# Editing a two-helix minibinder against a proteasome subunit

The target is a chain of the proteasome endopeptidase complex, and the binder has 65 residues.

Target sequence: MNGIQVDINHLKKGEVSLGTSIMAVTFDGGVILGADSRTTTGAYIANRVTDKLTRIDDKIWCCRSGSAADTQAVADIVQYHLELYTSQYGTPSIETAAAVFKTLTYENKDALSAGIIVAGYDDKKKKGEVYSIPLGGSVHKQKYAIAGSGSAFIYGYCDKNYRENMNKEETVEFVKHSLSQAIKWDGSSGGVIRLVILTESGVERLIFYPDEYENL

Starting design: VTLAELQRAFREYLRIAREYPAAGERLDAAPDDDPDGELRREYADLERRYRAAGREYLRLFLERQ

Folding the sequences together gives this model.
Amino acid sequence: MNGIQVDINHLKKGEVSLGTSIMAVTFDGGVILGADSRTTTGAYIANRVTDKLTRIDDKIWCCRSGSAADTQAVADIVQYHLELYTSQYGTPSIETAAAVFKTLTYENKDALSAGIIVAGYDDKKKKGEVYSIPLGGSVHKQKYAIAGSGSAFIYGYCDKNYRENMNKEETVEFVKHSLSQAIKWDGSSGGVIRLVILTESGVERLIFYPDEYENL
Amino acid sequence: VTLAELQRAFREYLRIAREYPAAGERLDAAPDDDPDGELRREYADLERRYRAAGREYLRLFLERQ
Repeated sequence: MNGIQVDINHLKKGEVSLGTSIMAVTFDGGVILGADSRTTTGAYIANRVTDKLTRIDDKIWCCRSGSAADTQAVADIVQYHLELYTSQYGTPSIETAAAVFKTLTYENKDALSAGIIVAGYDDKKKKGEVYSIPLGGSVHKQKYAIAGSGSAFIYGYCDKNYRENMNKEETVEFVKHSLSQAIKWDGSSGGVIRLVILTESGVERLIFYPDEYENL
Repeated sequence: VTLAELQRAFREYLRIAREYPAAGERLDAAPDDDPDGELRREYADLERRYRAAGREYLRLFLERQ
């Protein structure tokens, strides 16, 4: 058993765990979601290139941690719900999306292993927003959020180095460096670093390979 | 719609959700080993049931609101 919690099983044998290191960070003009790409079954790596950043609506995305299947199932329901919402009321707020996630995860918390960060760009407010929804289904609006097993290694770095009103480029470097450190110290995290950047102009995706981040 | 009925629908949805990705991985990993389309049909059937269970859960969720 090569996991750090050898005497505790959080998922059933054979279940795929997202792991993992995830974060979302507001900045001047938008929000960036970031994740590693490793999934595991017990101590074994199941996938090195998993995409843990999931679209809920055009400019509302989530970071998934916990069970791969559980979090995808929750995200799919929320996505469908917001499609119906949009057809009747127009684009949902990020707060509305977070509330739907919260209700779903709270009402079913005994059946789920799901930690979710919801992040989006609100075209009316012209700002990014981040909501964290940890296991148990509480909701916390934050300037930035970190989650997953790898987050344990980067609380200090993030607290020291996060600044309000960073520009896009500074925020990319902050997220890349934070996740690089989480991957370095957390055996359940690894692979590529994926970013999703949400701004007024749209959605941008970035990928960083180990050769690009292991020097940081 | 009672909370118990809603939770039962979610648990059924989740049961299928836990089977569905594995079927996709089997199909992706062995396309040449599926000469008569059995893996493709299994995946399509699970996907259909997954989507149907999700829609049913959401219908009950919205009705309860």

Every structure and every change in binding described here is computed, not measured.

The binder lays two helices across a mostly helical face of the target. On helix 1, Phe10, Tyr13 and Leu14 cover a patch that includes target Ala73, Ile77, Ala111 and Leu112. Gln7 hydrogen-bonds to the backbone of target Glu107, and Arg18 forms a salt bridge with target Asp70. On helix 2, Tyr50 and Arg51 meet target Asp76, while Tyr57, Leu58, Phe61 and Leu62 lie along target Ile77, Tyr80, His81, Thr103 and Leu104.

Each mutant is made from, and compared with, the best design so far, called the working design.

## 1. Ala17Glu + Leu62Phe

For Ala17Glu + Leu62Phe, the predicted call is greatly reduced binding. Binder Ala17 grazes target Ala69 and Ala73, and Leu62 rests on target His81. The mutant cannot be placed reliably, so its contacts are unknown. Glutamate may be too large and charged for that spot, but phenylalanine could also be responsible. Neither is kept.

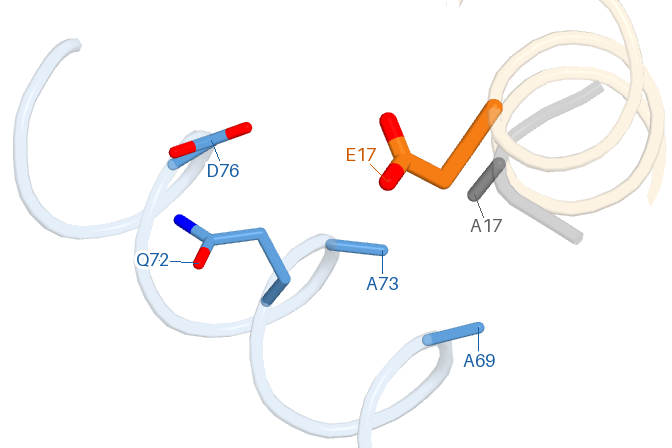
Ala17Glu near target Ala69, Gln72, Ala73 and Asp76, with the old side chain gray, the new one orange and target residues blue. Each close-up shows one of several predicted models, with close polar atoms joined by dashes; the text goes by what most predictions agree on, which may be fewer bonds.

## 2. Arg18His + Tyr50His

Following Arg18His + Tyr50His, the modelled complex is far less stable. Binder Arg18 bonds to target Asp70 and the backbone of target Ala111, while Tyr50 hydrogen-bonds to target Asp76. No trustworthy arrangement emerges for the mutant. Histidine, shorter than either and mostly neutral, probably struggles to reproduce those links. Both edits are dropped.

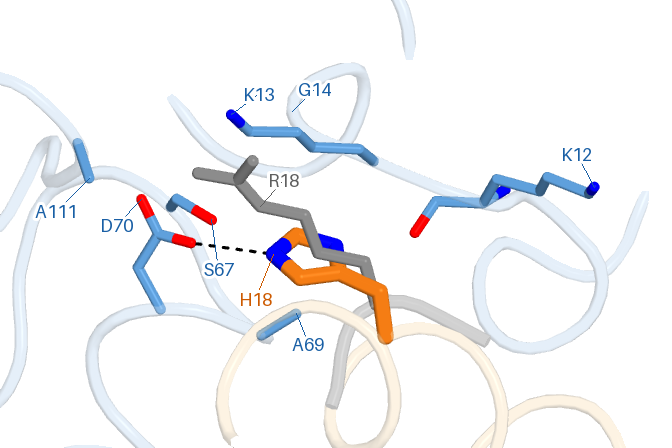
Arg18His with nearby target residues, including Lys12, Asp70 and Ala111.

## 3. Asp28Glu + Glu56Tyr

The expectation is that Asp28Glu + Glu56Tyr strengthens binding. Neither binder position, one on each helix, touches the target consistently before or after, so contacts do not explain the gain. Glutamate generally suits a helix better than aspartate, which might help. Both edits enter the working design.

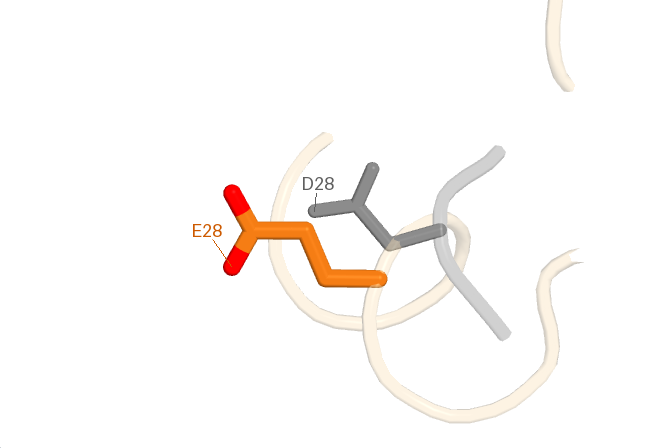
Asp28Glu, with no target residue close enough to draw.

## 4. Ala22Asn + Pro31Arg

With Ala22Asn + Pro31Arg, the binder's predicted grip tightens. Position 22 is on helix 1 and position 31 in the loop, and neither holds the target in either design. Binder Tyr50 does gain contact with target Ala73, hinting at a small shift in how the helices sit. Both edits are carried forward.

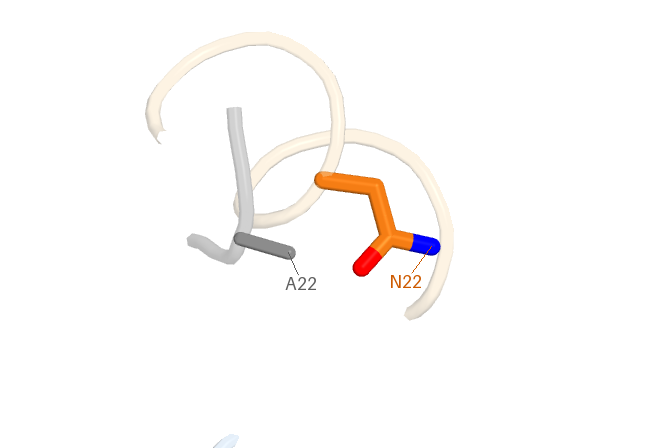
Ala22Asn, with no target residue within drawing range.

## 5. Arg51Ile + Tyr57Phe

Arg51Ile + Tyr57Phe is predicted to make a looser binder. Binder Arg51 has no persistent partner in the current model, and isoleucine only brushes target Tyr80. Phe57 keeps the tyrosine's contacts with target Ile77 and Leu104, while binder Leu14 slips off target Asp70. Losing the hydroxyl, or the positive charge near target Asp76, could be the cost. The pair is discarded.

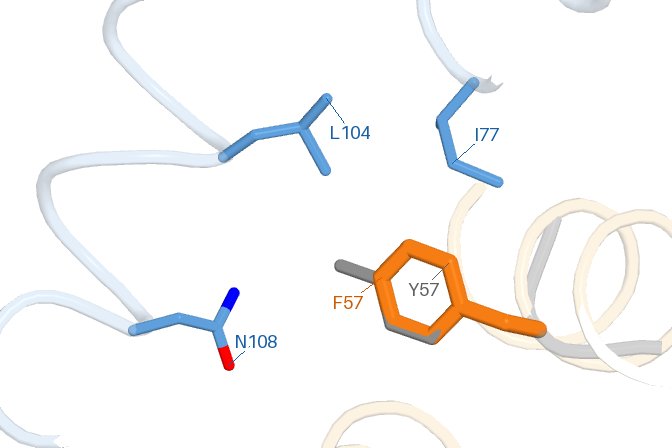
Tyr57Phe beside target Ile77, Leu104 and Asn108.

## 6. Tyr13Asp + Glu19Ala

For Tyr13Asp + Glu19Ala, the prediction is sharply reduced binding. Binder Tyr13 covers target Ala73 and Ile77 and hydrogen-bonds to the backbone of that alanine, whereas Glu19 has no regular partner. The mutant's placement is uncertain. The likelier culprit is aspartate, which trades a broad ring for a negative charge near target Asp76. Neither edit stays.

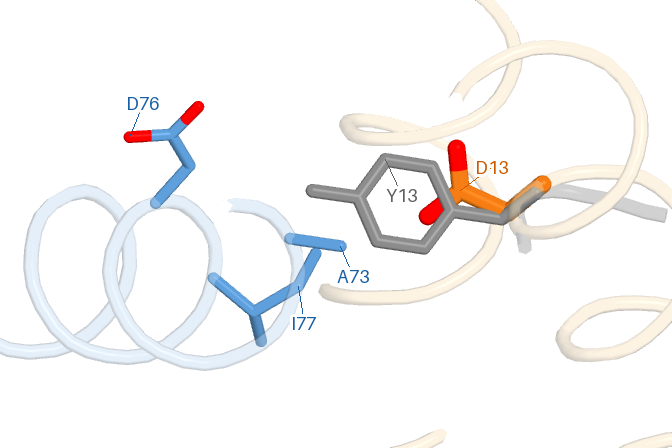
Tyr13Asp laid onto the earlier design's pose, near target Ala73, Asp76 and Ile77.

## 7. Tyr57Asp + Leu62Gln

After Tyr57Asp + Leu62Gln, the computed complex is much less stable. Binder Tyr57 lies against target Ile77 and Leu104, and Leu62 against target His81. The mutant finds no dependable position. Both replacements are more polar, and burying aspartate against greasy side chains is probably especially costly. The working design stands.

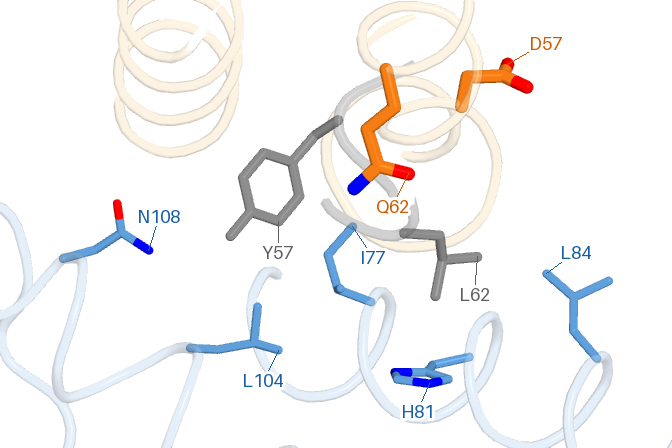
Tyr57Asp + Leu62Gln laid onto the earlier design's pose, with target Ile77, His81, Leu84, Leu104 and Asn108.

## 8. Phe10Trp + Leu58Phe

Phe10Trp + Leu58Phe is expected to weaken binding greatly. Each larger ring keeps the old partners and adds one: binder Trp10 reaches target Val74, and Phe58 reaches target Leu84. Elsewhere, binder Gln7 loses its hydrogen bond, Leu14 leaves target Asp70, and Leu62 moves from target His81 to Leu84. The extra bulk may pry the helices out of place. Both edits are dropped.

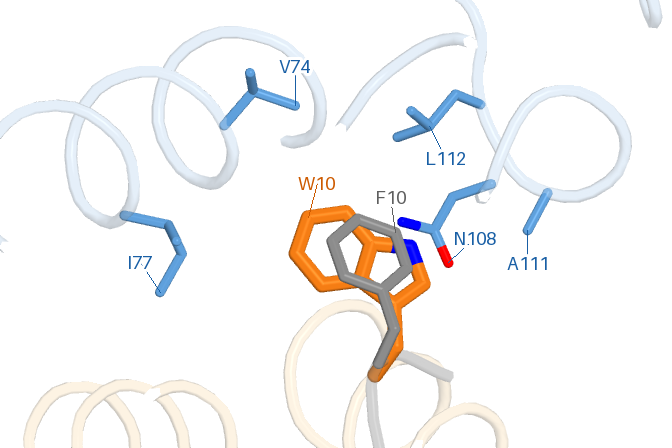
Phe10Trp among target Val74, Ile77, Asn108, Ala111 and Leu112.

## 9. Leu14Asn

Leu14Asn loosens the modelled grip drastically. Binder Leu14 nestles against target Asp70, Ala111 and Leu112, whereas asparagine offers only a hydrogen bond to Asp70. Binder Arg18 also loses its bond to the target backbone, and Tyr50 its contact with target Ala73. This lone edit suggests that a new hydrogen bond cannot repay the lost nonpolar packing here. Leucine stays.

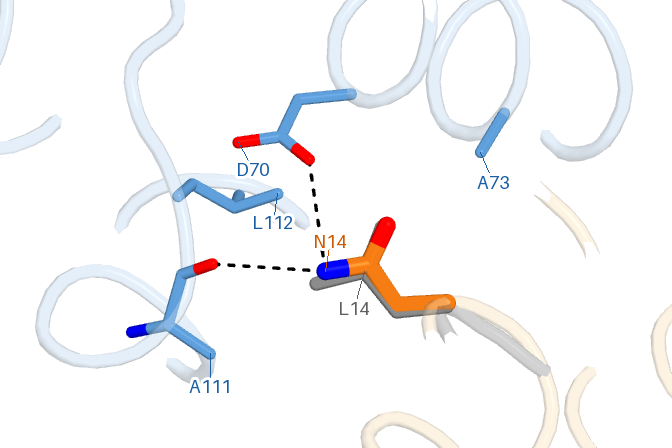
Leu14Asn beside target Asp70, Ala73, Ala111 and Leu112.

## 10. Gln7His

Gln7His yields a looser binder in the prediction. Binder Gln7 hydrogen-bonds to the backbone of target Glu107, but histidine merely skims target Glu107 and Asn108. Binder Tyr50 also loses target Ala73. The stiffer ring presumably cannot aim a donor as the flexible amide does, and glutamine is retained.

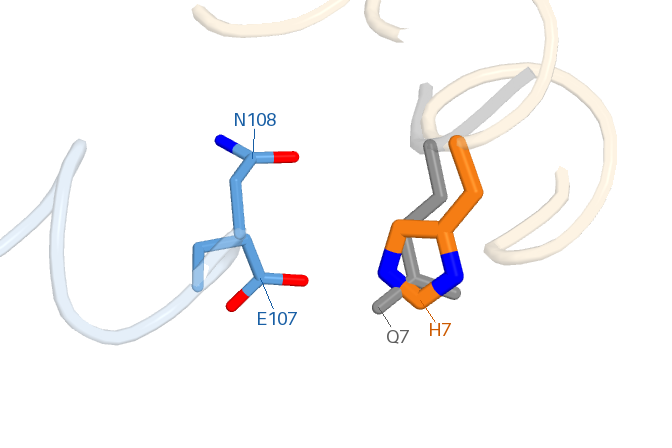
Gln7His next to target Glu107 and Asn108.

## 11. Pro21His

For Pro21His, the predicted call is enhanced binding. Binder Pro21, on helix 1, makes no lasting contact, while histidine settles against target Ala69. Binder Arg11 also gains contact with target Ala111. The ring appears to extend the interface, and removing proline may make the helix more regular. His21 joins the working design.

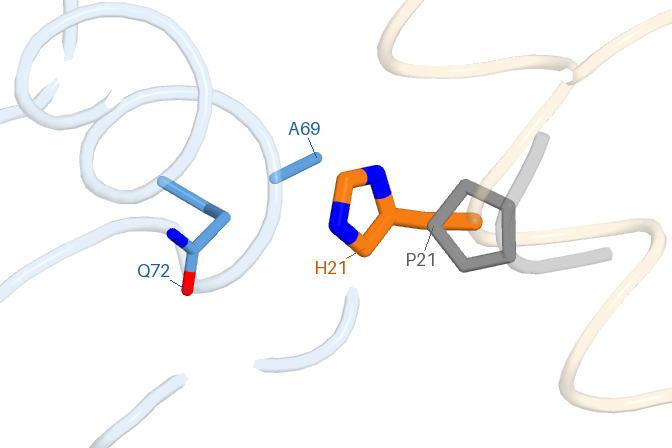
Pro21His near target Ala69 and Gln72.

## 12. Arg51Tyr + Leu62Met

Following Arg51Tyr + Leu62Met, the modelled complex is about equally stable. Binder Arg51 by now forms a salt bridge with target Asp76 and a hydrogen bond to target Tyr80; tyrosine instead leans on Tyr80. Met62 meets target Leu84 in place of His81. Binder Arg11 loses target Ala111, and Phe61 loses target His81. New packing may offset these losses, but the pair is not adopted.

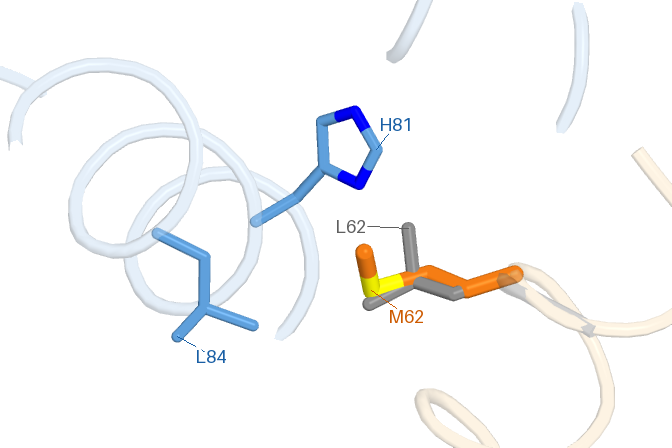
Leu62Met beside target His81 and Leu84.

## 13. Phe61Met + Glu63Ala

Phe61Met + Glu63Ala is expected to leave binding essentially unchanged. Binder Phe61 touches target His81, Thr103 and Leu104, and methionine keeps only His81. Position 63 stays clear of the target. Meanwhile, binder His21 gains target Ala68 and Leu58 gains target Leu84, perhaps in compensation. Neither edit is carried forward.

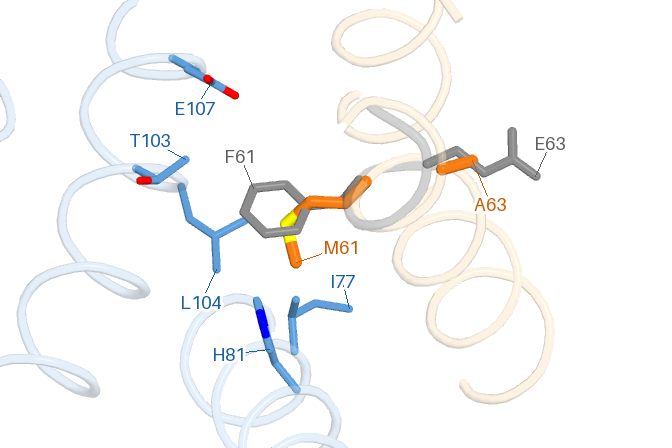
Phe61Met + Glu63Ala with target Ile77, His81, Thr103, Leu104 and Glu107.

## 14. Ala9Val

Ala9Val tightens the binder's computed grip. Neither alanine nor valine at this helix 1 position engages the target, and the only contact change is that binder Phe61 loses target His81. The contacts therefore leave the gain unexplained, though packing within the binder might contribute. Val9 is kept.

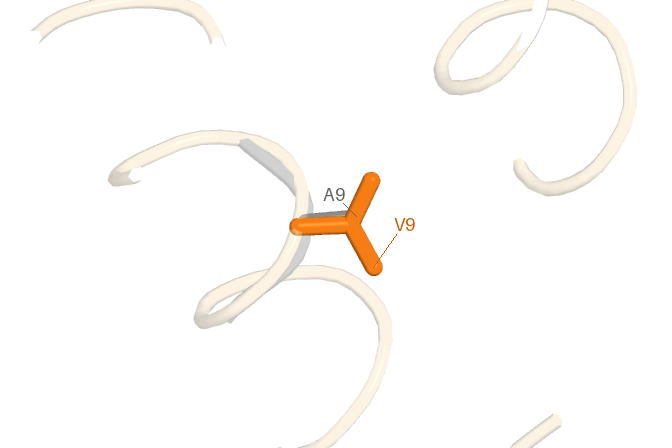
Ala9Val, with no target residue near enough to show.

## 15. Arg18Gln + Asn22Lys

Arg18Gln + Asn22Lys is predicted to make a far looser binder. Binder Gln18 hydrogen-bonds to both of arginine's partners, target Asp70 and the Ala111 backbone, but cannot form the salt bridge. Binder Asn22 grazes target Gly14, whereas lysine lies against target Glu15 and Ala69. Binder Leu14 loses target Asp70, and Arg51 its bond to target Tyr80. The missing charge at position 18 is a plausible cause, though lysine may contribute. Both edits are dropped.

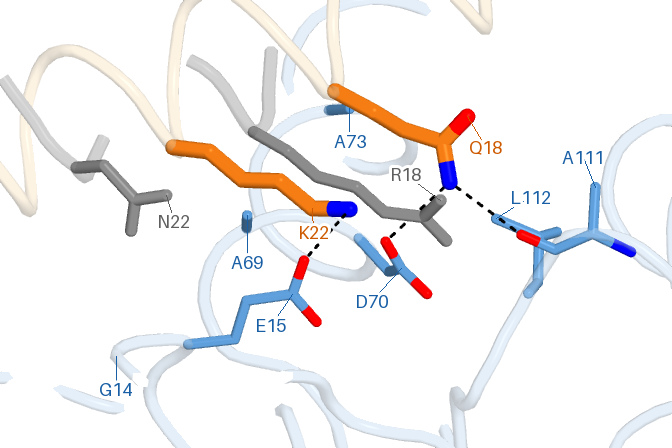
Arg18Gln + Asn22Lys with target residues including Gly14, Glu15, Ala69, Asp70 and Ala111.

## 16. Asn22Ala + Glu28Asp

For Asn22Ala + Glu28Asp, the prediction is little or no effect on binding. Both edits restore starting residues, removing the faint contacts of binder Asn22 with target Gly14 and of Glu28 with target Asn47. Binder Arg18 also comes near the like-charged target Lys12. Asn22 and Glu28 thus seem dispensable together at this stage, but the working design keeps them.

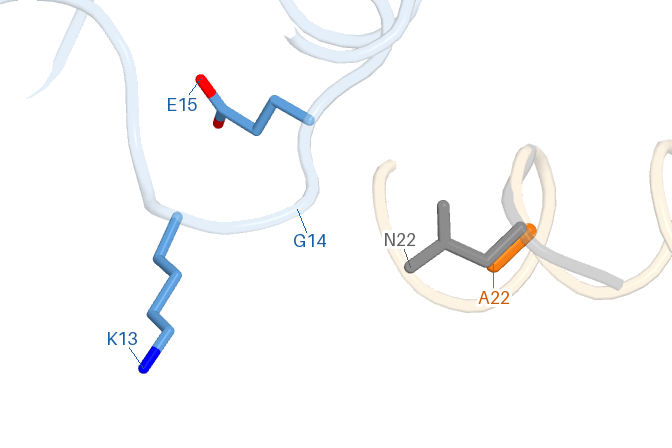
Asn22Ala near target Lys13, Gly14 and Glu15.

## The final design

The best design overall is mutant 14, carrying Ala9Val + Pro21His + Ala22Asn + Asp28Glu + Pro31Arg + Glu56Tyr. It is predicted to bind far better than the start, with a confidently modelled interface.

Final sequence: VTLAELQRVFREYLRIAREYHNAGERLEAARDDDPDGELRREYADLERRYRAAGRYYLRLFLERQ

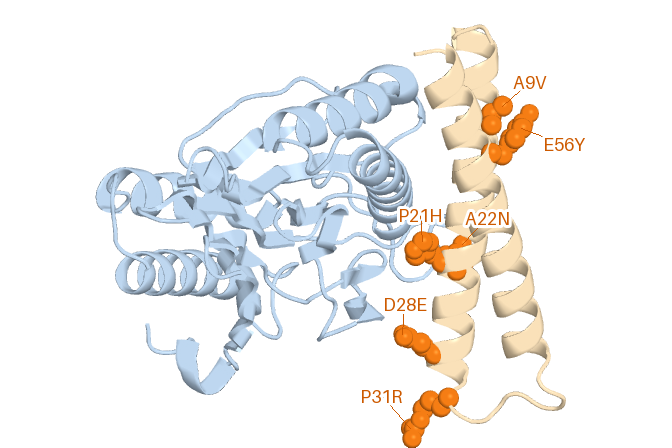
The final complex, with the target pale blue, the binder pale orange and side chains that differ from the start as orange spheres.

## What this target wants from a binder

The predictions favor keeping the original core and editing around it. On helix 1, the clearest evidence comes from single edits: a nonpolar Leu14 against target Ala111 and Leu112, a flexible Gln7 reaching the target backbone at Glu107, and His21 in place of proline beside target Ala69. Valine is also favored at binder position 9, for unclear reasons.

Paired edits give less certain guidance. They point to binder rings at Phe10, Tyr13 and Tyr57, with Leu58, covering the surface around target Ile77, Tyr80, Leu104 and Leu112. They also favor a positive Arg18 facing target Asp70 and a hydrogen-bonding Tyr50 facing target Asp76. Binder positions 51, 61 and 62 look more forgiving, accepting tyrosine, methionine and methionine respectively in the pairs tried.

The predictions argue against acidic or small polar side chains on the nonpolar patch, against enlarging binder positions 10 and 58 together, and against giving up the charge at 18. An added contact helps little if it unseats the ones already there.